The target is a peptidase S24/S26A/S26B/S26C domain-containing protein from Neisseria.

Target sequence: MDSQAIRLYENHQSNQQDKQIFHGMGDFGGLDLVMYRPESDCMKPAILKSDVVGLLPCESYQGCGVYLVMVRGIDEPILRRVARSPKGLHLICDNELYQSDIAKPDDVAFLGRVKRLYRLHEL

Starting nanobody, numbered sequentially along the chain: DVQLVESGGGVVQPGGSLRLSCVASGYIFSIFLMGWYRQAPGKEREKVAHILRNGWTDYADSAKGRFTISRDESKNTVYLQMNSLRPEDTAAYYCRALTLLFSQEYWGQGTLVTVSS

Predicted structure:
């Protein structure tokens, strides 16, 4: 967990709570967000693997949006655009190279909803 | 950082039971997933079970019905109850933790389980 830049990023007057810079913390428009780095390019072009996203922790579906989820049978968390329908949870990859799926709600655990995107450019 | 220490391994006869424990310490507040993996001699490490902070679980097919993953948050400990053990369950068992912050992954040192007649 490296740490310093991210900790400081979430603590605009951070002395009190030191340094979980992703302590859900930092005022991203009044949200306590956890900074997360995508593990794949499945949400390209909306989210690049080189981006950092701000996740609002959640344990349930909160409407259409991009979420970090665990899915039964998959050993790693994944980012998907999620929409609920009578058929189940649609798990959509924005990257057309990846297959989208429909999952039973019981097979999906929600970890957080993407609320912010941070993309750095060198000048 | 996070440190994981496994215990509870040993030698047991086929049909027997063992309970593995994994104690987590350090920056454990950011852990969202803990789990058990195993590696038998000459084989690749494979998932046995996962448990999330909210209690959601997932099991490998080989573990379903025989193994139960559980958590005691007051002790920062995750357990693997292994029943109806078979010789093919013989392996080193490793505890795994994942954090959301930069997707950090942590492993314990492992505990050996031997099932032999």
């Amino acid at each position: 967990m490296d740490s310093q830049a991210i900790r400081l990023y979430e603590n605009h007057q951070s002395n009190q709570q030191d340094k979980q810079i992703f302590h859900g913390m930092g005022d991203f428009g009044g949200l306590d967000l956890v900074m997360y780095r995508p593990e794949s390019d499945c949400m390209k072009p909306a989210i690049l693997k080189s981006d950092v996203v701000g996740l609002l922790p959640c344990e349930s579906y909160q409407g259409c949006g991009v979420y970090l989820v665990m899915v039964r049978g998959i050993d790693e968390p994944i980012l998907r655009r999620v929409a609920r329908s009578p058929k189940g949870l649609h798990l959509i990859c924005d990257n057309e190279l990846y297959q989208s799926d429909i999952a039973k709600p019981d097979d999906v655990a929600f970890l957080g909803r993407v609320k912010r995107l941070y993309r750095l450019h060198e000048l | 950082d996070v440190q994981l220490v496994e215990s509870g391994g040993g030698v047991v006869q086929p049909g027997g039971s063992l309970r593995l424990s994994c104690v987590a310490s350090g920056y454990i507040f950011s852990i969202f997933l803990m789990g058990w993996y195993r590696q038998a001699p000459g084989k690749e490490r494979e998932k046995v079970a996962h448990i999330l902070r909210n209690g959601w679980t997932d099991y490998a097919d080989s573990a379903k019905g025989r193994f139960t993953i559980s958590r005691d948050e007051s002790k920062n400990t995750v357990y693997l109850q292994m029943n109806s053990l078979r010789p093919e369950d013989t392996a080193a068992y490793y505890c795994r933790a994942l954090t959301l912050l930069f997707s950090q992954e942590y492993w314990g040192q492992g505990t050996l389980v031997t099932v032999s007649s």

Every structure and every effect on binding described here comes from computation, and none from experiment.

## Mutant 1: F102W

The replacement F102W, in the binder's CDR3, scores about level with the starting design. F102 only grazes target M35 and R37. The larger tryptophan lies against both, reaches Y9, H12 and V52, and forms a backbone-to-backbone hydrogen bond with M35, while binder S103 meets target Y36. The contacts do not explain why this brings no gain, and the starting sequence remains the working design.

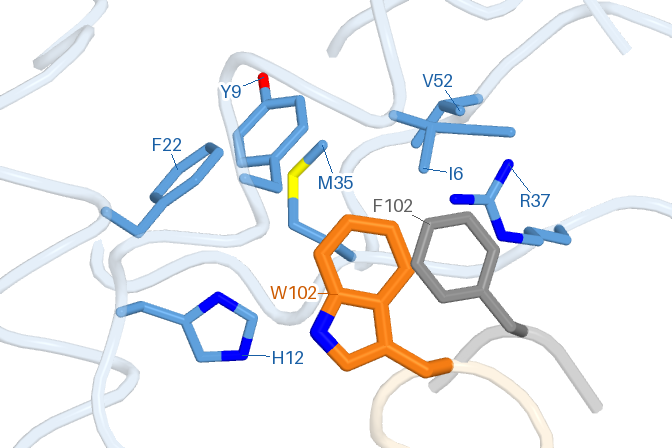
F102W with target Y9, H12, M35, R37 and V52, showing the old side chain in gray, the new one in orange and the target's residues in blue. In every panel, a dashed line is a polar contact in that particular model; only those that persist from model to model count as bonds in the text.

## Mutant 2: T57I and S103N

With T57I in CDR2 and S103N in CDR3, computed binding goes up. Position 57 bonds to target R72 through its backbone, whichever side chain it carries. At 103, serine hydrogen-bonds to target E39. Asparagine, with its longer amide side chain, keeps that bond, adds one to the backbone of R37 and rests against Y36. This makes S103N the likelier contributor, but neither replacement is tested alone. Both enter the working design.

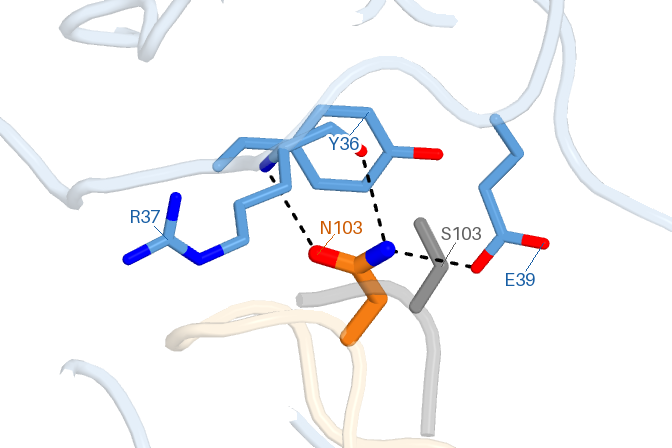
S103N with target Y36, R37 and E39.

## Mutant 3: Y27L

Y27L, in CDR1, leaves computed binding essentially unchanged. The tyrosine brushes target Y9 and D18, and the leucine sits against D18. An aliphatic side chain has little to offer a carboxylate, so one marginal contact probably gives way to another. Y27 stays.

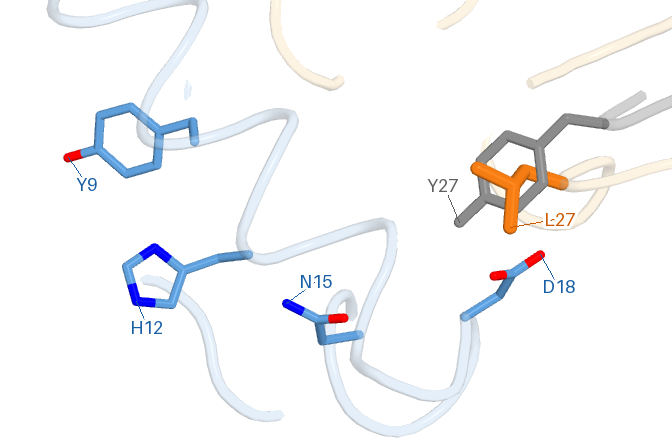
Y27L with target Y9, H12, N15 and D18.

## Mutant 4: L33I

The CDR1 mutant L33I scores below the working design. Leucine lies against M70, on a target strand, and isoleucine touches both M70 and P77. Binder L52 also gains target L111, but binder R96 loses its hydrogen bond to the backbone of target D75. Isoleucine branches closer to the main chain, and that shape may disturb the neighboring polar contact. L33 is retained.

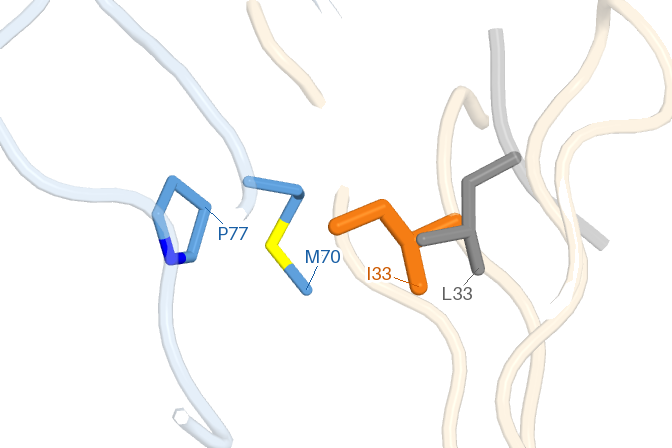
L33I with target M70 and P77.

## Mutant 5: R96D

Computed binding goes down sharply with R96D, in CDR3. The arginine grips an acidic target loop through a salt bridge with E76 and a hydrogen bond to the backbone of D75. Aspartate makes no lasting contact, and the binder shifts on the target. A short, negative side chain can replace neither interaction and may be repelled by the loop. The working design keeps R96.

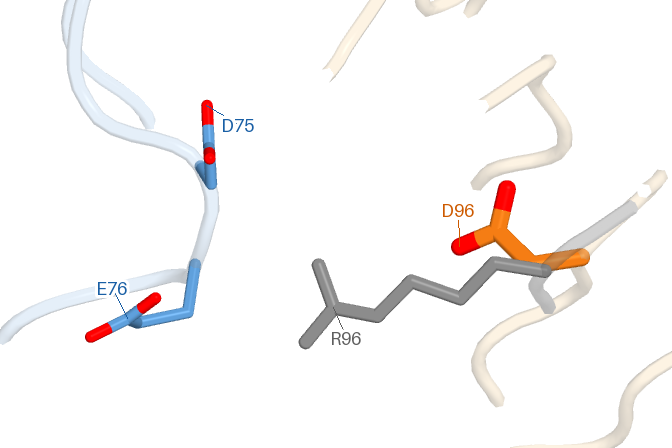
R96D with target D75 and E76.

## Mutant 6: R96H

R96H also scores far below the working design. Histidine holds neither target D75 nor E76, and the pose moves again. Since histidine is mostly neutral, a large loss evidently does not require a negative charge here. Losing arginine's reach and positive charge is the likely common cause, and the replacement is dropped.

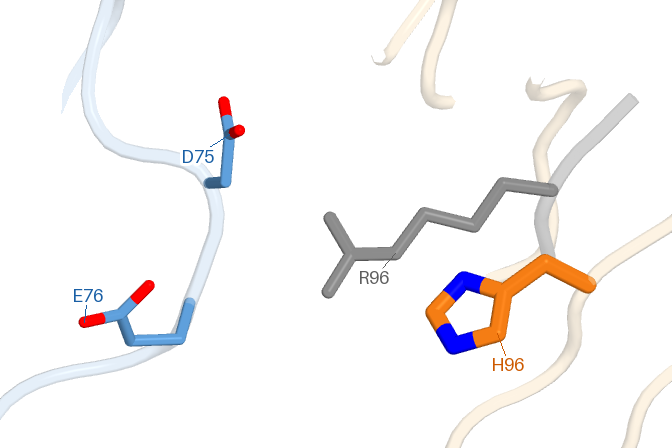
R96H with target D75 and E76.

## Mutant 7: Q104G

The CDR3 mutant Q104G scores above the working design. Neither glutamine nor glycine has a stable contact with the target. Around them, binder L98 takes over target P77 from binder F32, and binder L100 eases off target V34 and L55. Glycine permits backbone angles that other residues disfavor and may let CDR3 settle differently, though the contacts alone do not account for the gain. G104 joins I57 and N103 in the working design.

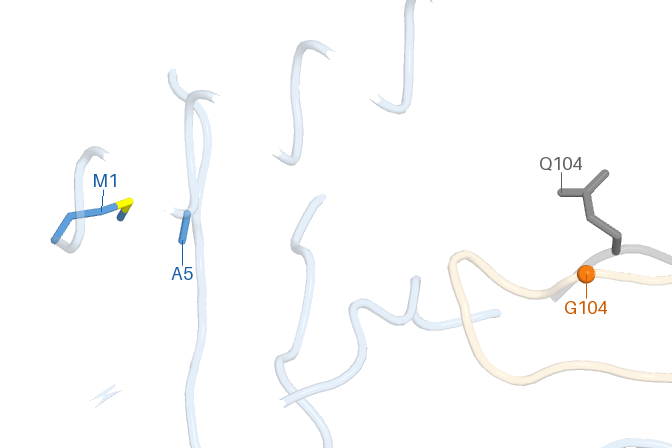
Q104G with target M1 and A5.

## Mutant 8: F32Y

Adding a hydroxyl in CDR1 through F32Y makes no appreciable difference to computed binding. Both rings sit against target L111, although in the mutant binder L98 loses target P77. The shared aromatic ring seems to be what this hydrophobic spot uses, and F32 stays.

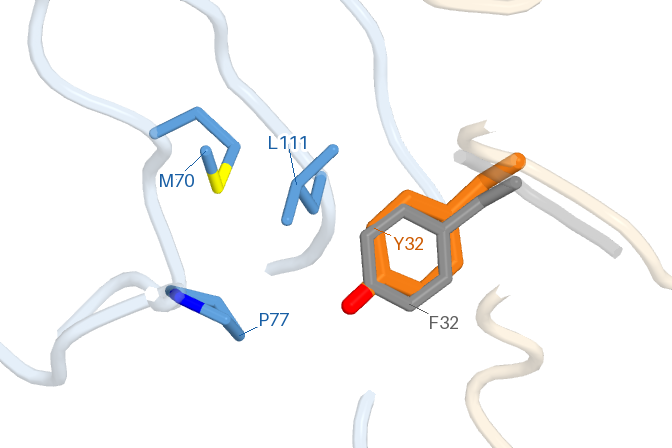
F32Y with target M70, P77 and L111.

## Mutant 9: F102P

With F102P, computed binding goes down. In the current working design, F102 lies against target M35 and R37 and has a backbone-to-backbone hydrogen bond with M35. Proline keeps none of this, the pose shifts, and binder L101 also leaves M35. Proline has no backbone NH and restricts the chain's shape, so it is probably a poor partner for this target strand, besides lacking the aromatic surface. It is not carried forward.

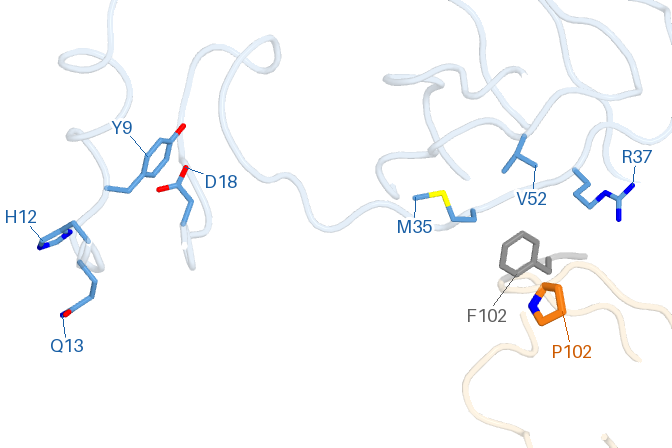
F102P with target M35, R37 and V52.

## Mutant 10: L33I and L100R

Together, L33I in CDR1 and L100R in CDR3 score far below the working design. I33 again touches target P77 as well as M70. L100 skims a largely hydrophobic patch that includes target V34, L55, L68 and L111, whereas R100 rests on V34, and the binder changes position. A charge near this patch is plausibly costly. However, L33I scored lower by itself in an earlier working design and L100R is never tested alone, so the loss cannot be apportioned. Both leucines stay.

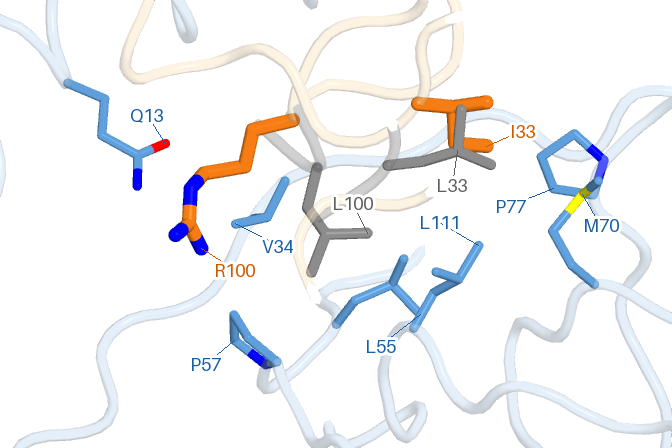
L100R and L33I with target V34, L55, M70, P77 and L111.

## Mutant 11: W56F

Computed binding goes down when CDR2 carries W56F. Tryptophan spans target M70, V71, R72, D107, V108 and A109, and hydrogen-bonds to the backbone of D106. Phenylalanine loses M70, V71 and the hydrogen bond, as would be expected of a smaller ring without an NH donor. Binder F32 picks up target M70 and P77, but that apparently does not compensate. W56 is kept.

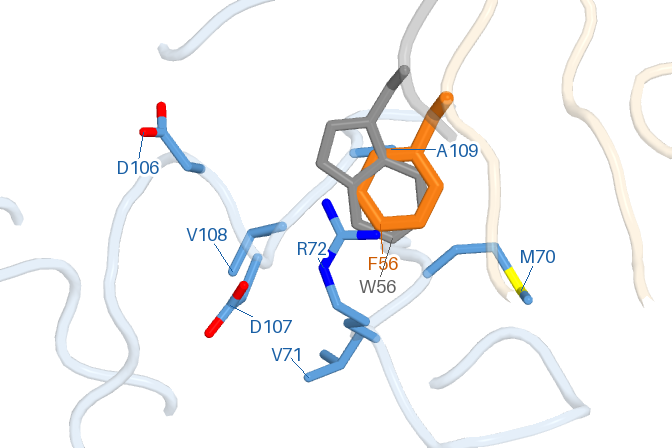
W56F with target M70, V71, R72, D106, D107 and A109.

## Mutant 12: L33S

L33S sends computed binding down steeply. Leucine covers target M70, while the small, polar serine has no persistent contact. Binder H50 trades target D75 for M70, and binder L98 loses target P77. Taken with L33I, this suggests that position 33 needs hydrophobic bulk and that the shape of that bulk matters too. The working design is unchanged.

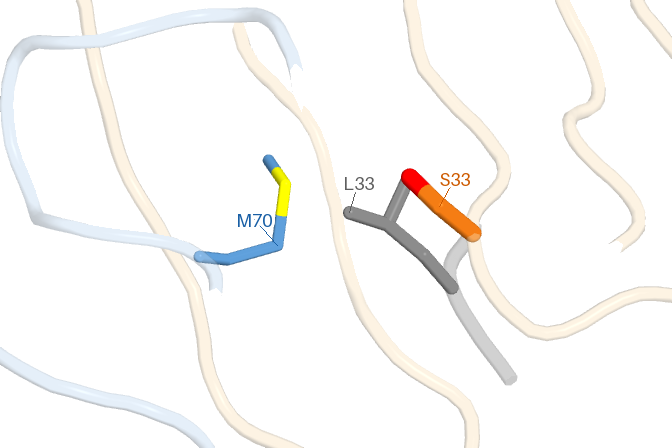
L33S with target M70.

## Mutant 13: H50Y

The CDR2 mutant H50Y scores below the working design. Histidine rests against target D75. Tyrosine keeps that contact, reaches M70 and hydrogen-bonds to the backbone of I74. In the binder's framework, however, K47 loses its salt bridge with D75, while Y37 hydrogen-bonds to that aspartate instead. Binder W56 also loses target V71. The larger ring may cost more through these rearrangements than it earns directly, and H50 stays.

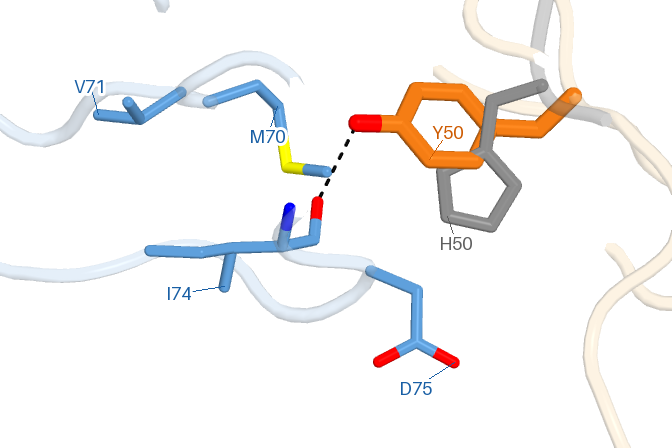
H50Y with target M70, V71, I74 and D75.

## Mutant 14: H50N and R96Q

The pair H50N and R96Q scores far below the working design. N50 gives up target D75 and only grazes M70. Q96 has no stable contact, so the salt bridge to target E76 and the bond to the D75 backbone are both gone. The loss fits the other replacements of R96 and suggests that a neutral amide cannot stand in for arginine, though H50N may contribute. Neither is adopted.

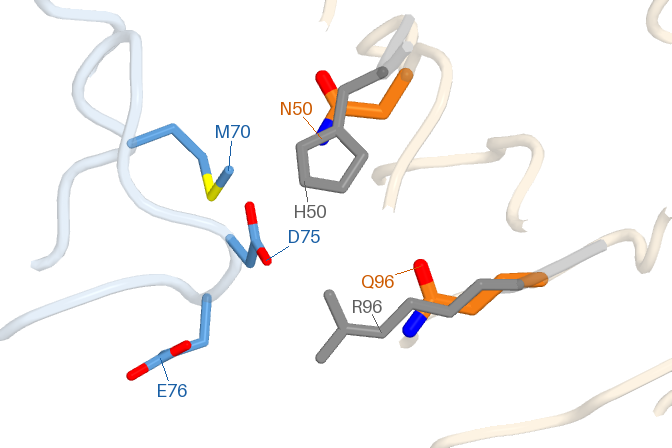
H50N and R96Q with target M70, D75 and E76.

## Mutant 15: F102Y

Computed binding holds roughly steady with F102Y. The pose shifts, but tyrosine, like phenylalanine, lies against target M35 and R37 and keeps the backbone hydrogen bond with M35. The hydroxyl appears to find no useful partner, and the working design keeps F102.

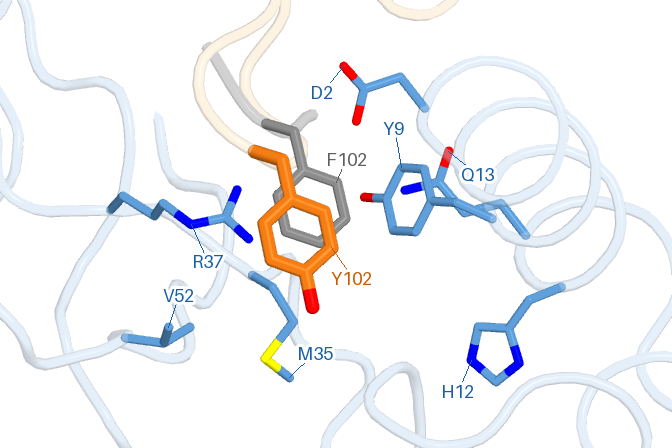
F102Y with target M35, R37 and V52.

## Mutant 16: F102W

Tried in the current working design, F102W scores above it. Tryptophan preserves phenylalanine's contacts with target M35 and R37, including the backbone hydrogen bond, and its larger ring extends to V52. The same replacement was neutral in mutant 1, before T57I, S103N and Q104G were present. The two changes just after it in CDR3 may position the ring more favorably, though this is not tested separately. W102 enters the working design.

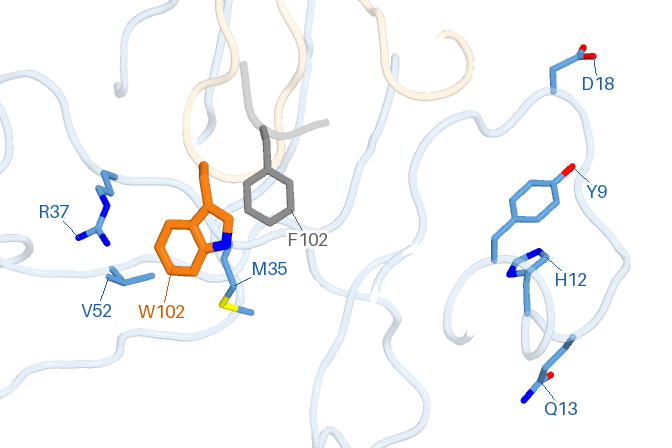
F102W with target Y9, H12, M35, R37 and V52.

## Mutant 17: N103W

With N103W, computed binding goes down a long way. Asparagine lies against target Y36 and R37 and hydrogen-bonds to E39 and the R37 backbone. Tryptophan retains only Y36. The pose shifts, and binder L101 and W102 both lose target M35, along with the backbone bond from W102. The bulky ring probably pushes this stretch of CDR3 off the target strand. N103 is kept.

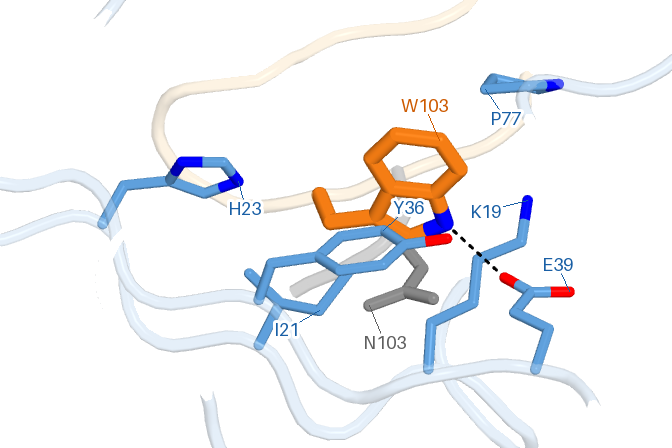
N103W with target H23, Y36, E39 and P77, the old binder laid onto the new pose.

## What the predictions favor

The best design overall is mutant 16, which carries T57I, F102W, S103N and Q104G. It scores far above the starting design, and its interface is predicted with confidence.

Its sequence is: DVQLVESGGGVVQPGGSLRLSCVASGYIFSIFLMGWYRQAPGKEREKVAHILRNGWIDYADSAKGRFTISRDESKNTVYLQMNSLRPEDTAAYYCRALTLLWNGEYWGQGTLVTVSS

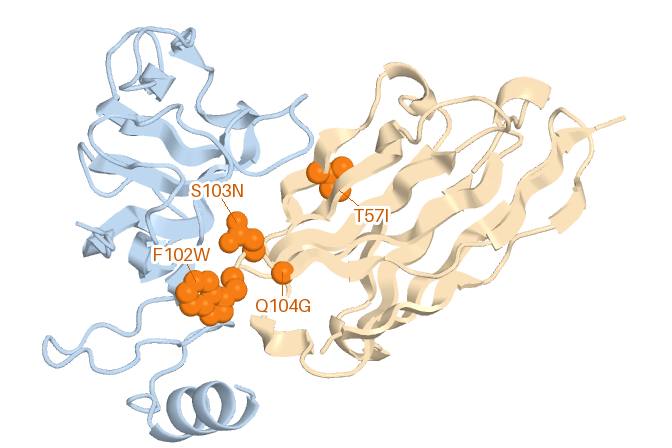
The whole final complex, with the target in pale blue, the binder in pale orange and the side chains that differ from the start as orange spheres.

At the target's acidic D75–E76 loop, the predictions favor long, positive side chains. Binder R96 pairs with E76, and every mutant that replaces it scores far lower. Binder K47 pairs with D75, and histidine beside it at position 50 does better than tyrosine.

Around target M70 and L111, they favor well-fitted hydrophobic residues: leucine at binder position 33, phenylalanine or tyrosine at 32, and tryptophan at 56, which both spans the surface from M70 to A109 and bonds to the D106 backbone.

Along target M35 to E39, they favor a CDR3 that can hydrogen-bond to the target's backbone. Binder position 102 suits an aromatic ring, with tryptophan best once the other retained replacements are present. Position 103 suits a compact polar residue such as asparagine, and glycine at 104 helps without any steady contact of its own.

The binder replacements to avoid are neutral or acidic residues at 96, serine or isoleucine at 33, tyrosine at 50, a smaller ring at 56, proline at 102, a bulky ring at 103 and possibly a charge at 100. Extra contacts at one position are not enough, since computed binding can still go down when neighboring hydrogen bonds or salt bridges are lost.